The antibody fragment studied here covers a small patch on a nitroreductase from Actinomycetes, where a short strand runs through a loop into a glutamate-rich helix.

Target sequence: MYDVYARLVRPLTILLGSQPWLPRINKQIVAVDRFLQRVTRGRIGLVKLGGLTGLMLTVAGARSGVPRRTPLLCVPHDGGWLIAGSNWGAPRPPAWVGNIAAASDASVNFEGRSYAVVPHEAVGAEREELWAVMNRTWPNYAKYEQRTDRTIRVFHLRPVG

Starting heavy and light variable domains: VH: EVQLVESGGGLVQPGGSLRLSCAASGYTFSDYFMNWVRQAPGKGLEWVGRIYIKVGRTQYSGKFKGRFTISADTSKNTAYLQMNSLRAEDTAVYYCARMDRSVGYALDVWGQGTLVTVSS VL: DIQMTQSPSSLSASVGDRVTITCRSSQSLTVSNGDNLLEWYQQKPGKAPKLLIYKASSLQSGVPSRFSGSGSGTDFTLTISSLQPEDFATYYCFQTYDTPFTFGQGTKVEIK

Folding the sequences together gives this model.
């Protein structure tokens, strides 16, 4: 039963996700996660195996217009999903942040189903409330925040239909 | 009825310290942000900082350079503003104000204010 | 920091006059869903401020309909359609887009 598995695995996933060396193998992590999501049609990915929730984000490159696919940890919220551009606390945000900030739409595969979504960036007090929600799921966000001077941007993805 | 009541204002010498209290009632205290806003005599309003009560996270105007600290005690439904190294220019009426998501995170309820006078 | 500039700093008006106060921000206050994170507050002498308008144009509960807000991006307006005796006060705009949150300098509306 997944709930029992997730409860047992999640503490280890949180410990591993806090490690400062993890960004060095990020390309490999993403490649494995893409493979798992492709062969399972989005039903299973590394985030789910780690006892958490994830999605595959598709958004056009801000400069190229070419669709970019990124596996992300997400937090289900208010009929949609929260995502954050932490990049493990690195000085530069991940590329998808610039892409989604410029986009009027995007798509998500969540647990095997595809959704058209409208991204909403949270700012001010809303951002702080949603950040607290995300930190309850993934406490490592606080560590990433301490590693960087940039404000980690938070987006709420709402399905269109 | 939602109410906020400030207390703890008074006269203090430059370099001194003072702690203001903001007692809240009529709502679920931990679900909201509490802000401190001040107003020097004859002057406009100035945001001091805020606390997200649920998680204890604070943000401040940089003008105060770590001299002011906002905290809260959920068992007493009370927010605090600890002011250290006070200067004459800190003389003001200090308000607490609740931030409410239902009105776009505006400051929907204010206390009556408490006067802090910094004078040698 | 986001600077907020109100105009005029003061005005004199008679009961029944239409009053317009402007507020300009140093950067856009529009979020991605179209909302503008700009509020208007009224303050009478010796009293705490009172919320009038939130999200630039939404009227707070209990505020008379003669008050209205408009604008987007960087330029905002508070309008009082027919000034009443109880409306002589100081009015402030306030942004909650980014910390530190900032007020305009205020506009005092006085009896002519």
């Amino acid at each position: 039963m997944y709930d029992v598995y997730a409860r047992l695995v999640r503490p280890l996933t949180i410990l591993l996700g806090s490690q400062p060396w993890l960004p060095r193998i990020n390309k490999q992590i993403v490649a494995v996660d893409r493979f798992l999501q492709r062969v399972t049609r989005g039903r299973i990915g590394l985030v789910k195996l780690g006892g958490l929730t994830g999605l595959m984000l598709t958004v056009a490159g801000a400069r190229s217009g070419v669709p970019r696919r990124t596996p992300l940890l997400c937090v289900p919220h208010d009929g949609g999903w929260l995502i954050a551009g932490s990049n493990w606390g690195a000085p530069r945000p991940p590329a998808w942040v610039g892409n989604i900030a410029a986009a009027s739409d995007a798509s998500v595969n969540f647990e095997g189903r595809s959704y058209a979504v409208v991204p909403h960036e949270a700012v001010g007090a809303e951002r702080e409330e949603l950040w607290a929600v995300m930190n309850r799921t993934w406490p490592n966000y606080a560590k990433y925040e301490q590693r960087t001077d940039r404000t980690i941007r938070v987006f709420h993805l709402r399905p269109v239909g | 009825e939602v109410q906020l009541v400030e207390s703890g204002g008074g006269l203090v010498q430059p370099g001194g310290s003072l702690r203001l209290s903001c007692a809240a009632s009529g709502y679920t205290f931990s679900d909201y942000f509490m802000n401190w806003v001040r107003q020097a005599p004859g002057k406009g309003l100035e945001w001091v900082g805020r606390i997200y009560i649920k998680v204890g996270r604070t943000q401040y105007s940089g003008k105060f350079k770590g001299r002011f600290t906002i905290s809260a005690d959920t068992s007493k439904n009370t927010a605090y503003l600890q002011m250290n190294s006070l200067r004459a220019e800190d003389t003001a009426v200090y308000y607490c104000a609740r931030m409410d998501r239902s009105v776009g995170y505006a400051l929907d309820v204010w206390g009556q204010g408490t006067l802090v006078t910094v004078s040698s | 920091d986001i600077q907020m500039t109100q105009s005029p700093s003061s005005l004199s008006a008679s009961v029944g006059d239409r009053v317009t106060i402007t507020c300009r921000s140093s950067q856009s206050l529009t979020v991605s869903n179209g909302d503008n994170l700009l509020e208007w507050y009224q303050q009478k002498p010796g009293k705490a401020p009172k919320l009038l308008i939130y999200k630039a144009s939404s009227l707070q509960s209990g505020v008379p309909s003669r008050f209205s807000g408009s604008g987007s991006g960087t330029d905002f307006t508070l309008t009082i359609s027919s000034l009443q005796p109880e409306d002589f006060a100081t009015y402030y705009c306030f942004q909650t887009y980014d910390t530190p949150f900032t007020f305009g300098q205020g506009t005092k509306v006085e009896i002519k």

Residues are numbered sequentially along each chain, without an antibody numbering scheme. Every structure and outcome here is computed, and none is measured. Each mutant is built from the best design so far, the incumbent, and compared with it.

Would heavy-chain K54P tighten or loosen the grip on the target?

Prediction: Tighten it. Neither Lys54 nor the proline replacing it in CDR-H2 keeps a steady contact with the target, so contacts do not explain the gain. Proline restricts the backbone and may steady the loop. This mutant becomes the incumbent, and Pro54 is carried forward.

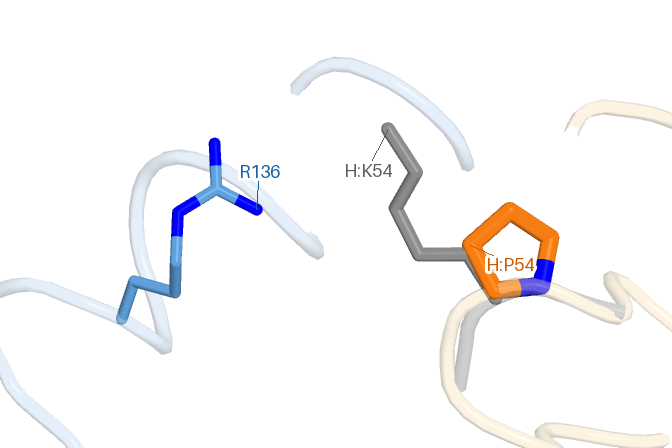
Heavy-chain K54P near target Arg136, with the old side chain gray, the new one orange and target residues blue. Each close-up shows one of several predicted models, with close polar atoms joined by dashes; some don't hold up in repeat predictions, and the text doesn't count them.

Rate heavy-chain R57P as positive, negative, or null for affinity.

Prediction: Strongly negative. Arg57, in CDR-H2, packs against target Glu128 and forms salt bridges with Glu128 and Glu145, despite lying near the like-charged target Arg127. Proline can make neither bridge, and the mutant has no reliably modelled binding position.

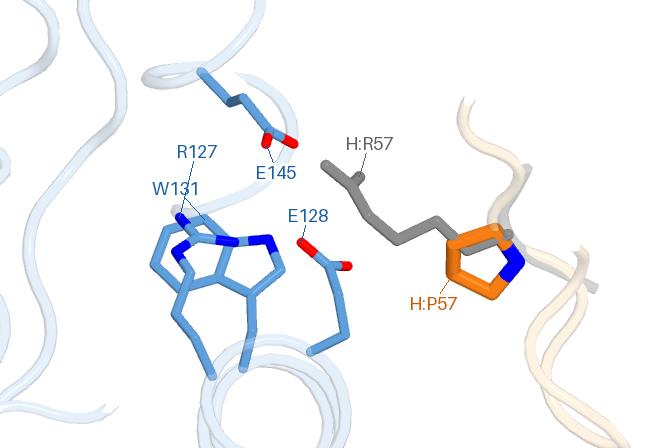
Heavy-chain R57P, overlaid on the incumbent's pose, with target Arg127, Glu128, Trp131 and Glu145.

Assume light-chain N33S were introduced. Is binding to the target predicted to drop?

Prediction: Yes, steeply. Asn33, in CDR-L1, rests against target His120 on the strand. Serine is also polar but shorter, and may not reach the histidine ring. The mutant's placement on the target becomes uncertain.

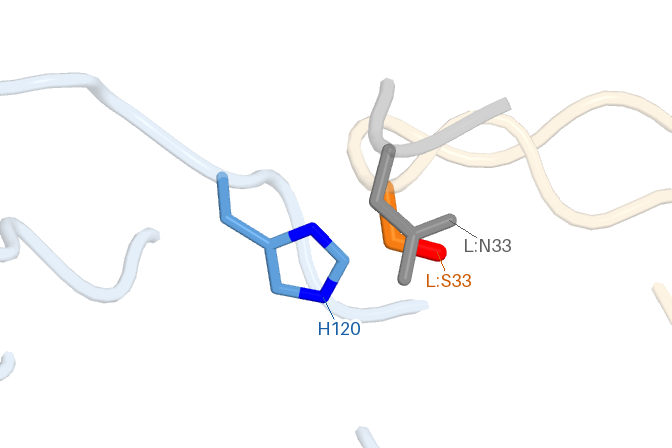
Light-chain N33S, overlaid on the incumbent's pose, with target His120.

Say we engineered heavy-chain Y52L into the binder. Gain, loss, or no real change in binding?

Prediction: A large loss. Tyr52, in CDR-H2, lies against Glu129 and Ala132 of the target helix. Leucine is hydrophobic but lacks the broad, flat ring that probably suits this surface, and no convincing complex emerges.

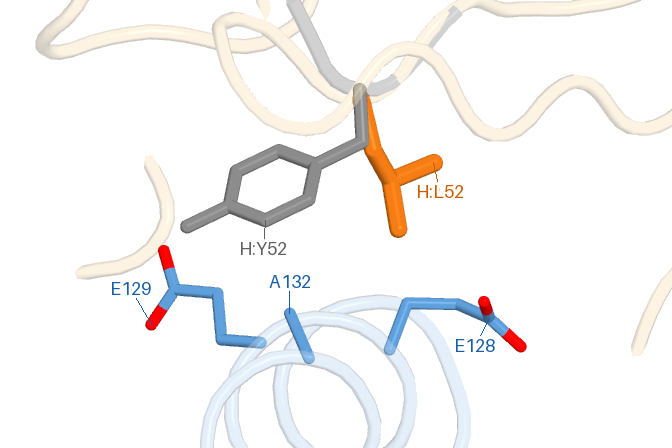
Heavy-chain Y52L, overlaid on the incumbent's pose, with target Glu128, Glu129 and Ala132.

Would heavy-chain V55G strengthen or weaken the hold on the target?

Prediction: Weaken it greatly. Val55, also in CDR-H2, makes a small hydrophobic contact with target Ala132. Glycine removes the side chain and allows more backbone motion, and either effect could explain why the mutant cannot be placed with confidence.

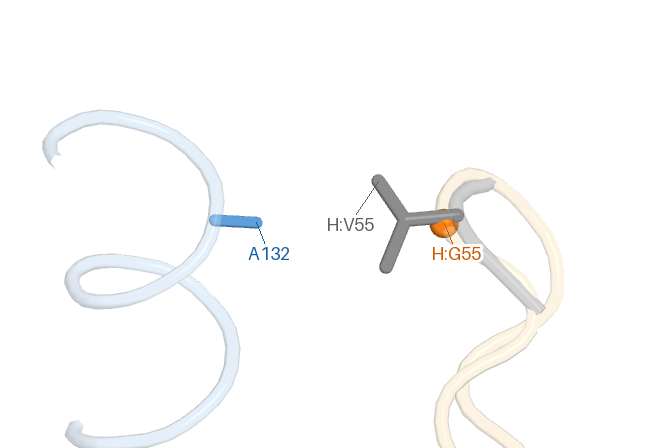
Heavy-chain V55G, overlaid on the incumbent's pose, with target Ala132.

Is light-chain A56G positive, negative, or null for affinity?

Prediction: Null, most likely. This CDR-L2 position has no lasting contact with the target as either alanine or glycine. Elsewhere, heavy-chain Arg57 stops packing against target Glu128, with little apparent cost. The incumbent keeps Ala56.

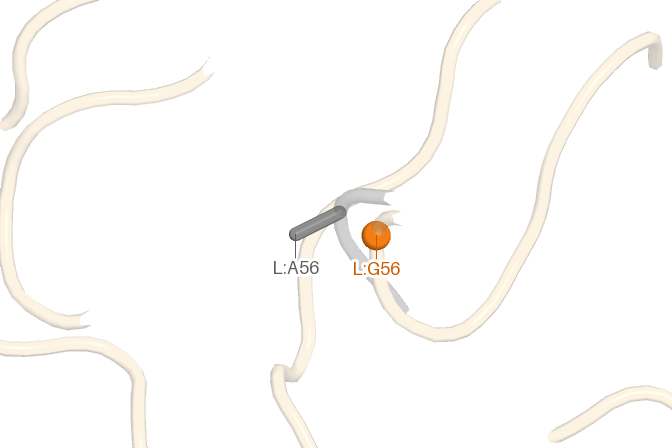
Light-chain A56G, with no target residue near enough to draw.

Suppose light-chain L37D were introduced. Is binding predicted to drop?

Prediction: Yes, sharply. Leu37, in CDR-L1, only grazes target Val123, and so light a contact hardly accounts for the mutant's lack of a dependable pose. Aspartate may be costly beside a hydrophobic residue and near an acidic helix, or leucine may be supporting the neighboring loops.

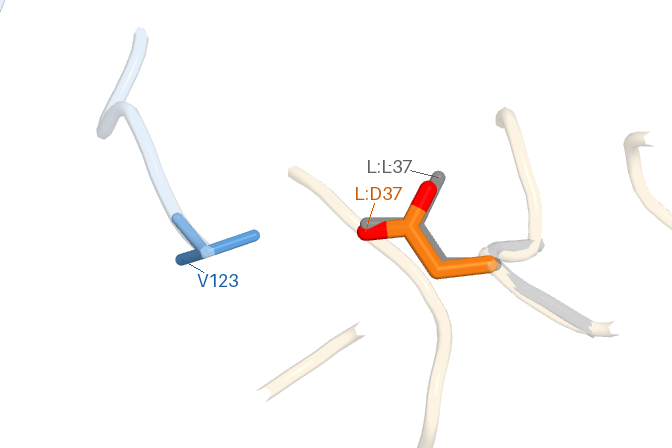
Light-chain L37D, overlaid on the incumbent's pose, with target Val123.

Say we put heavy-chain Y52K into the binder. Gain, loss, or no real change?

Prediction: A large loss. Lysine might seem a good partner for target Glu129, yet the mutant finds no clear way to sit on the target. Like leucine, it gives up the ring that covers target Glu129 and Ala132, which suggests that shape counts for more here than opposite charge.

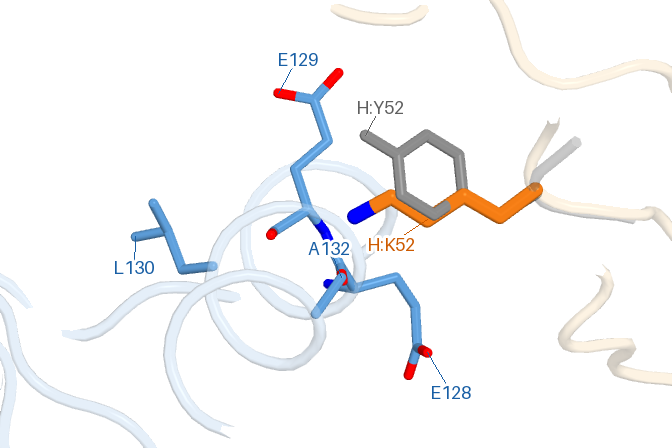
Heavy-chain Y52K, overlaid on the incumbent's pose, with target Glu128, Glu129, Leu130 and Ala132.

Would heavy-chain Y105N tighten or loosen the grip?

Prediction: Loosen it severely. Tyr105, in CDR-H3, spreads across target Ala125, Glu126 and Glu129 and hydrogen-bonds to Glu129. Asparagine can form hydrogen bonds but is probably too small to do both jobs, and the modelled complex becomes unreliable.

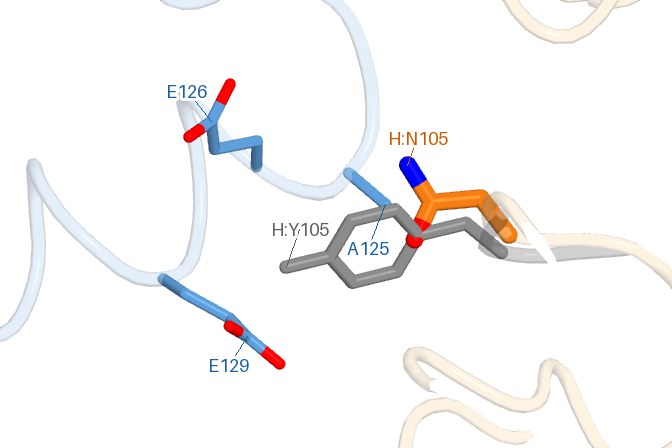
Heavy-chain Y105N, overlaid on the incumbent's pose, with target Ala125, Glu126 and Glu129.

Rate light-chain N33D for affinity: positive, negative, or null?

Prediction: Strongly negative. Aspartate nearly matches the shape of Asn33, which lies against target His120, but replaces the neutral amide with a negative charge. The binding position is left in doubt. Taken with the serine result, this suggests that both the size and the chemistry of the amide matter.

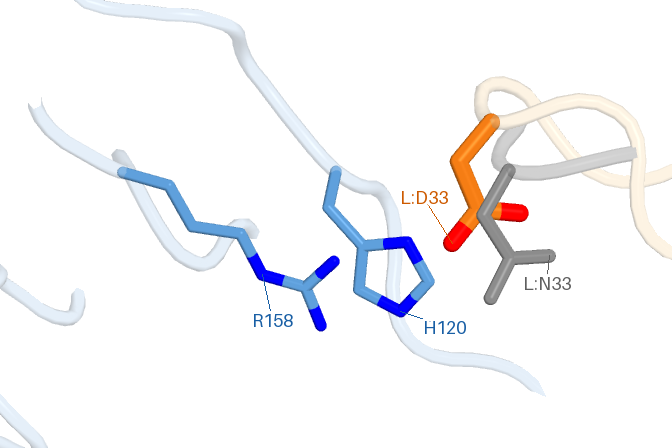
Light-chain N33D with target His120 and Arg158.

Assume heavy-chain R57N were introduced. Is binding predicted to fall?

Prediction: Yes, a long way. Asparagine is short and neutral, so it cannot reproduce the salt bridges to target Glu128 and Glu145, and no trustworthy pose results. It is easier on the backbone than proline, so the earlier loss is unlikely to reflect proline's rigidity alone.

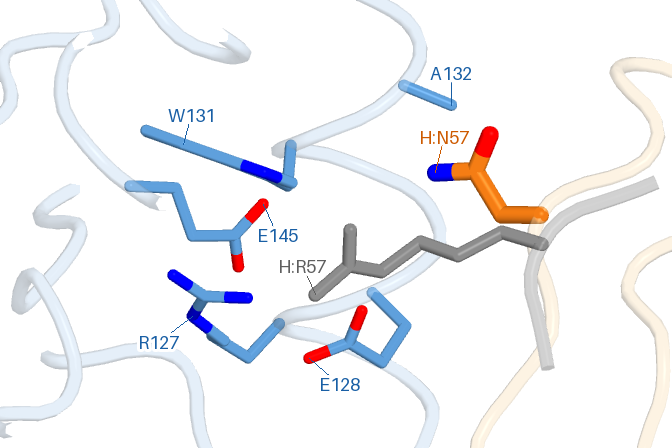
Heavy-chain R57N with target Arg127, Glu128, Trp131, Ala132 and Glu145.

Say we engineered in heavy-chain R57A. Gain, loss, or no real change in binding?

Prediction: A large loss. Alanine removes the charge near target Arg127, but also the pairing with both glutamates, and the mutant's position is poorly defined. Any relief from repulsion seems far smaller than the attraction given up.

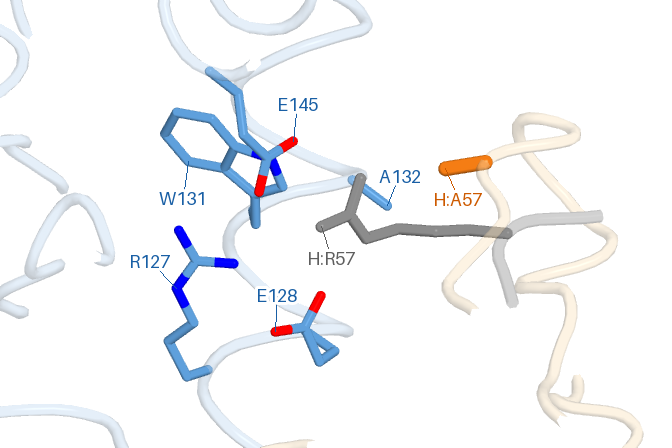
Heavy-chain R57A with target Arg127, Glu128, Trp131, Ala132 and Glu145.

Would heavy-chain R101Q firm up or relax the grip on the target?

Prediction: Relax it considerably. Arg101, in CDR-H3, forms a salt bridge with target Glu129. Glutamine keeps some length and polarity but no charge, and the complex is no longer modelled with confidence. This glutamate appears to need a positive partner as well as the rings around it.

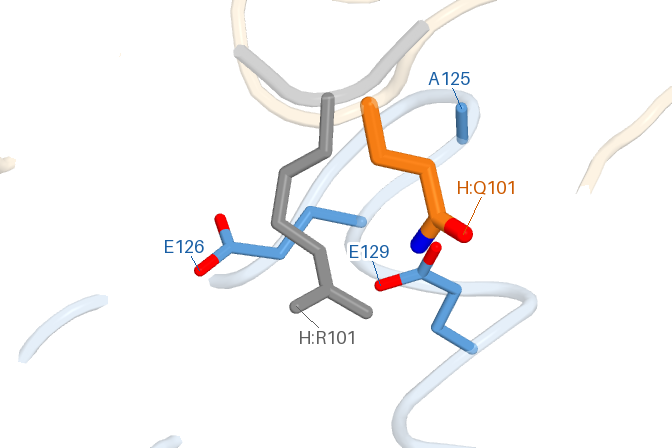
Heavy-chain R101Q, overlaid on the incumbent's pose, with target Ala125, Glu126 and Glu129.

Would you rate heavy-chain R57Q as positive, negative, or null for affinity?

Prediction: Strongly negative. Glutamine reaches farther than asparagine and can donate hydrogen bonds, yet it too leaves the pose unresolved. A neutral amide seems a poor stand-in for a charged group spanning target Glu128 and Glu145.

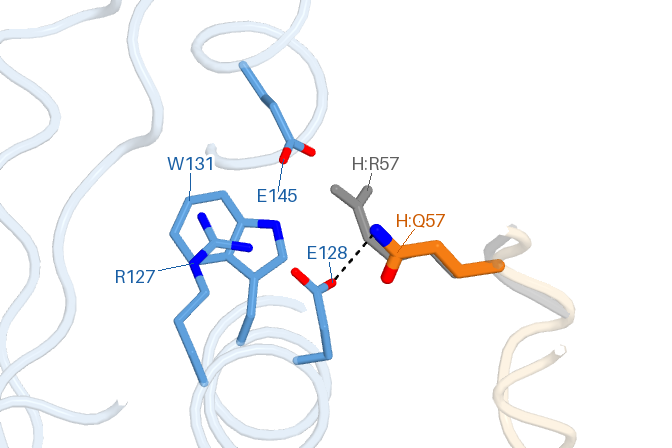
Heavy-chain R57Q with target Arg127, Glu128, Trp131 and Glu145.

Suppose heavy-chain R57V were introduced. Is binding to the target predicted to drop?

Prediction: Yes, heavily. Valine offers compact hydrophobic bulk where arginine meets two target glutamates, and no credible arrangement is found. Every replacement tried here removes both reach and positive charge, so their separate contributions remain unknown.

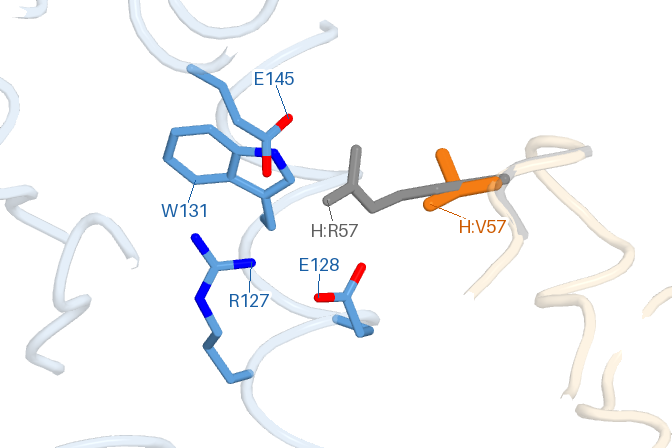
Heavy-chain R57V, overlaid on the incumbent's pose, with target Arg127, Glu128, Trp131 and Glu145.

Say we engineered light-chain F101L into the binder. Gain, loss, or no real change in binding?

Prediction: A large gain. Phe101, in CDR-L3, just brushes target Gly124, and leucine keeps no steady contact at all, so direct contacts do not explain the result. A smaller hydrophobic side chain may let the surrounding loops settle more closely onto the target. This mutant becomes the incumbent.

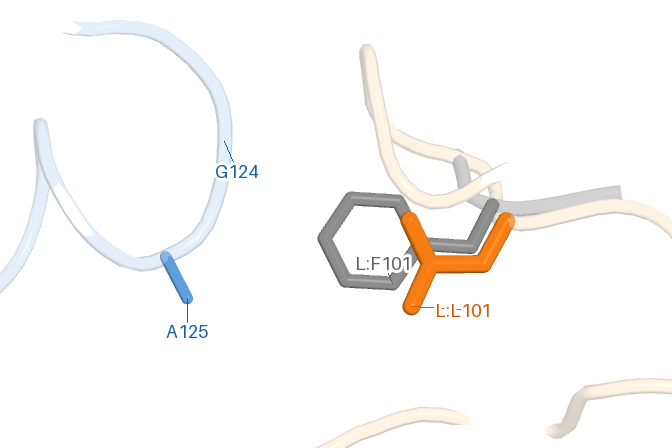
Light-chain F101L with target Gly124 and Ala125.

The best design overall combines heavy-chain K54P + light-chain F101L, and is predicted to bind far better than the starting design.

Final sequences: VH: EVQLVESGGGLVQPGGSLRLSCAASGYTFSDYFMNWVRQAPGKGLEWVGRIYIPVGRTQYSGKFKGRFTISADTSKNTAYLQMNSLRAEDTAVYYCARMDRSVGYALDVWGQGTLVTVSS VL: DIQMTQSPSSLSASVGDRVTITCRSSQSLTVSNGDNLLEWYQQKPGKAPKLLIYKASSLQSGVPSRFSGSGSGTDFTLTISSLQPEDFATYYCFQTYDTPLTFGQGTKVEIK

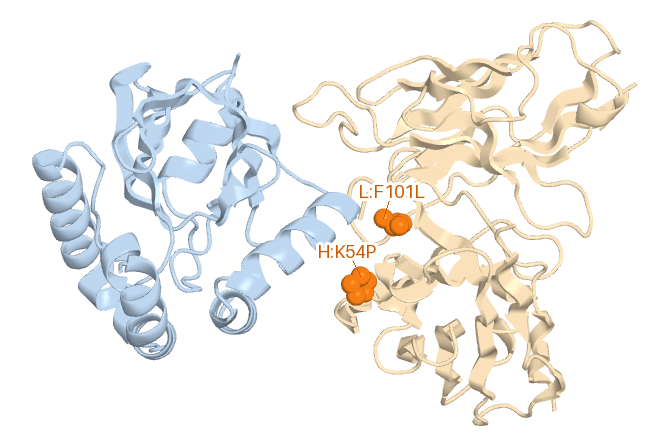
The final complex, with the target pale blue, the binder pale orange and the side chains that differ from the start as orange spheres.

Its interface is modelled with confidence and retains the starting contacts of the main binding residues. In addition, heavy-chain Gln59 packs against and hydrogen-bonds to target Glu128, and light-chain Val31 lies against target Val123. Neither addition can be assigned to one substitution with certainty.

Against this target, the predictions favor long, positive side chains facing the glutamates: heavy-chain Arg57 for Glu128 and Glu145, and heavy-chain Arg101 for Glu129. They favor aromatic rings at heavy-chain 52 and 105 to cover the helix, a small hydrophobic side chain at heavy-chain 55 against target Ala132, and a neutral amide at light-chain 33 against target His120. Heavy-chain Phe33 and Arg50 also meet the helix, while light-chain Ser32 and Tyr97 hydrogen-bond to the strand and loop, though none of these was varied.

The changes to avoid are neutralizing heavy-chain Arg57 or Arg101, removing the tyrosine rings, trimming heavy-chain Val55 or light-chain Asn33, and placing aspartate at light-chain 33 or 37. The predicted gains come from positions with little or no direct contact, where proline is favored at heavy-chain 54 and leucine at light-chain 101.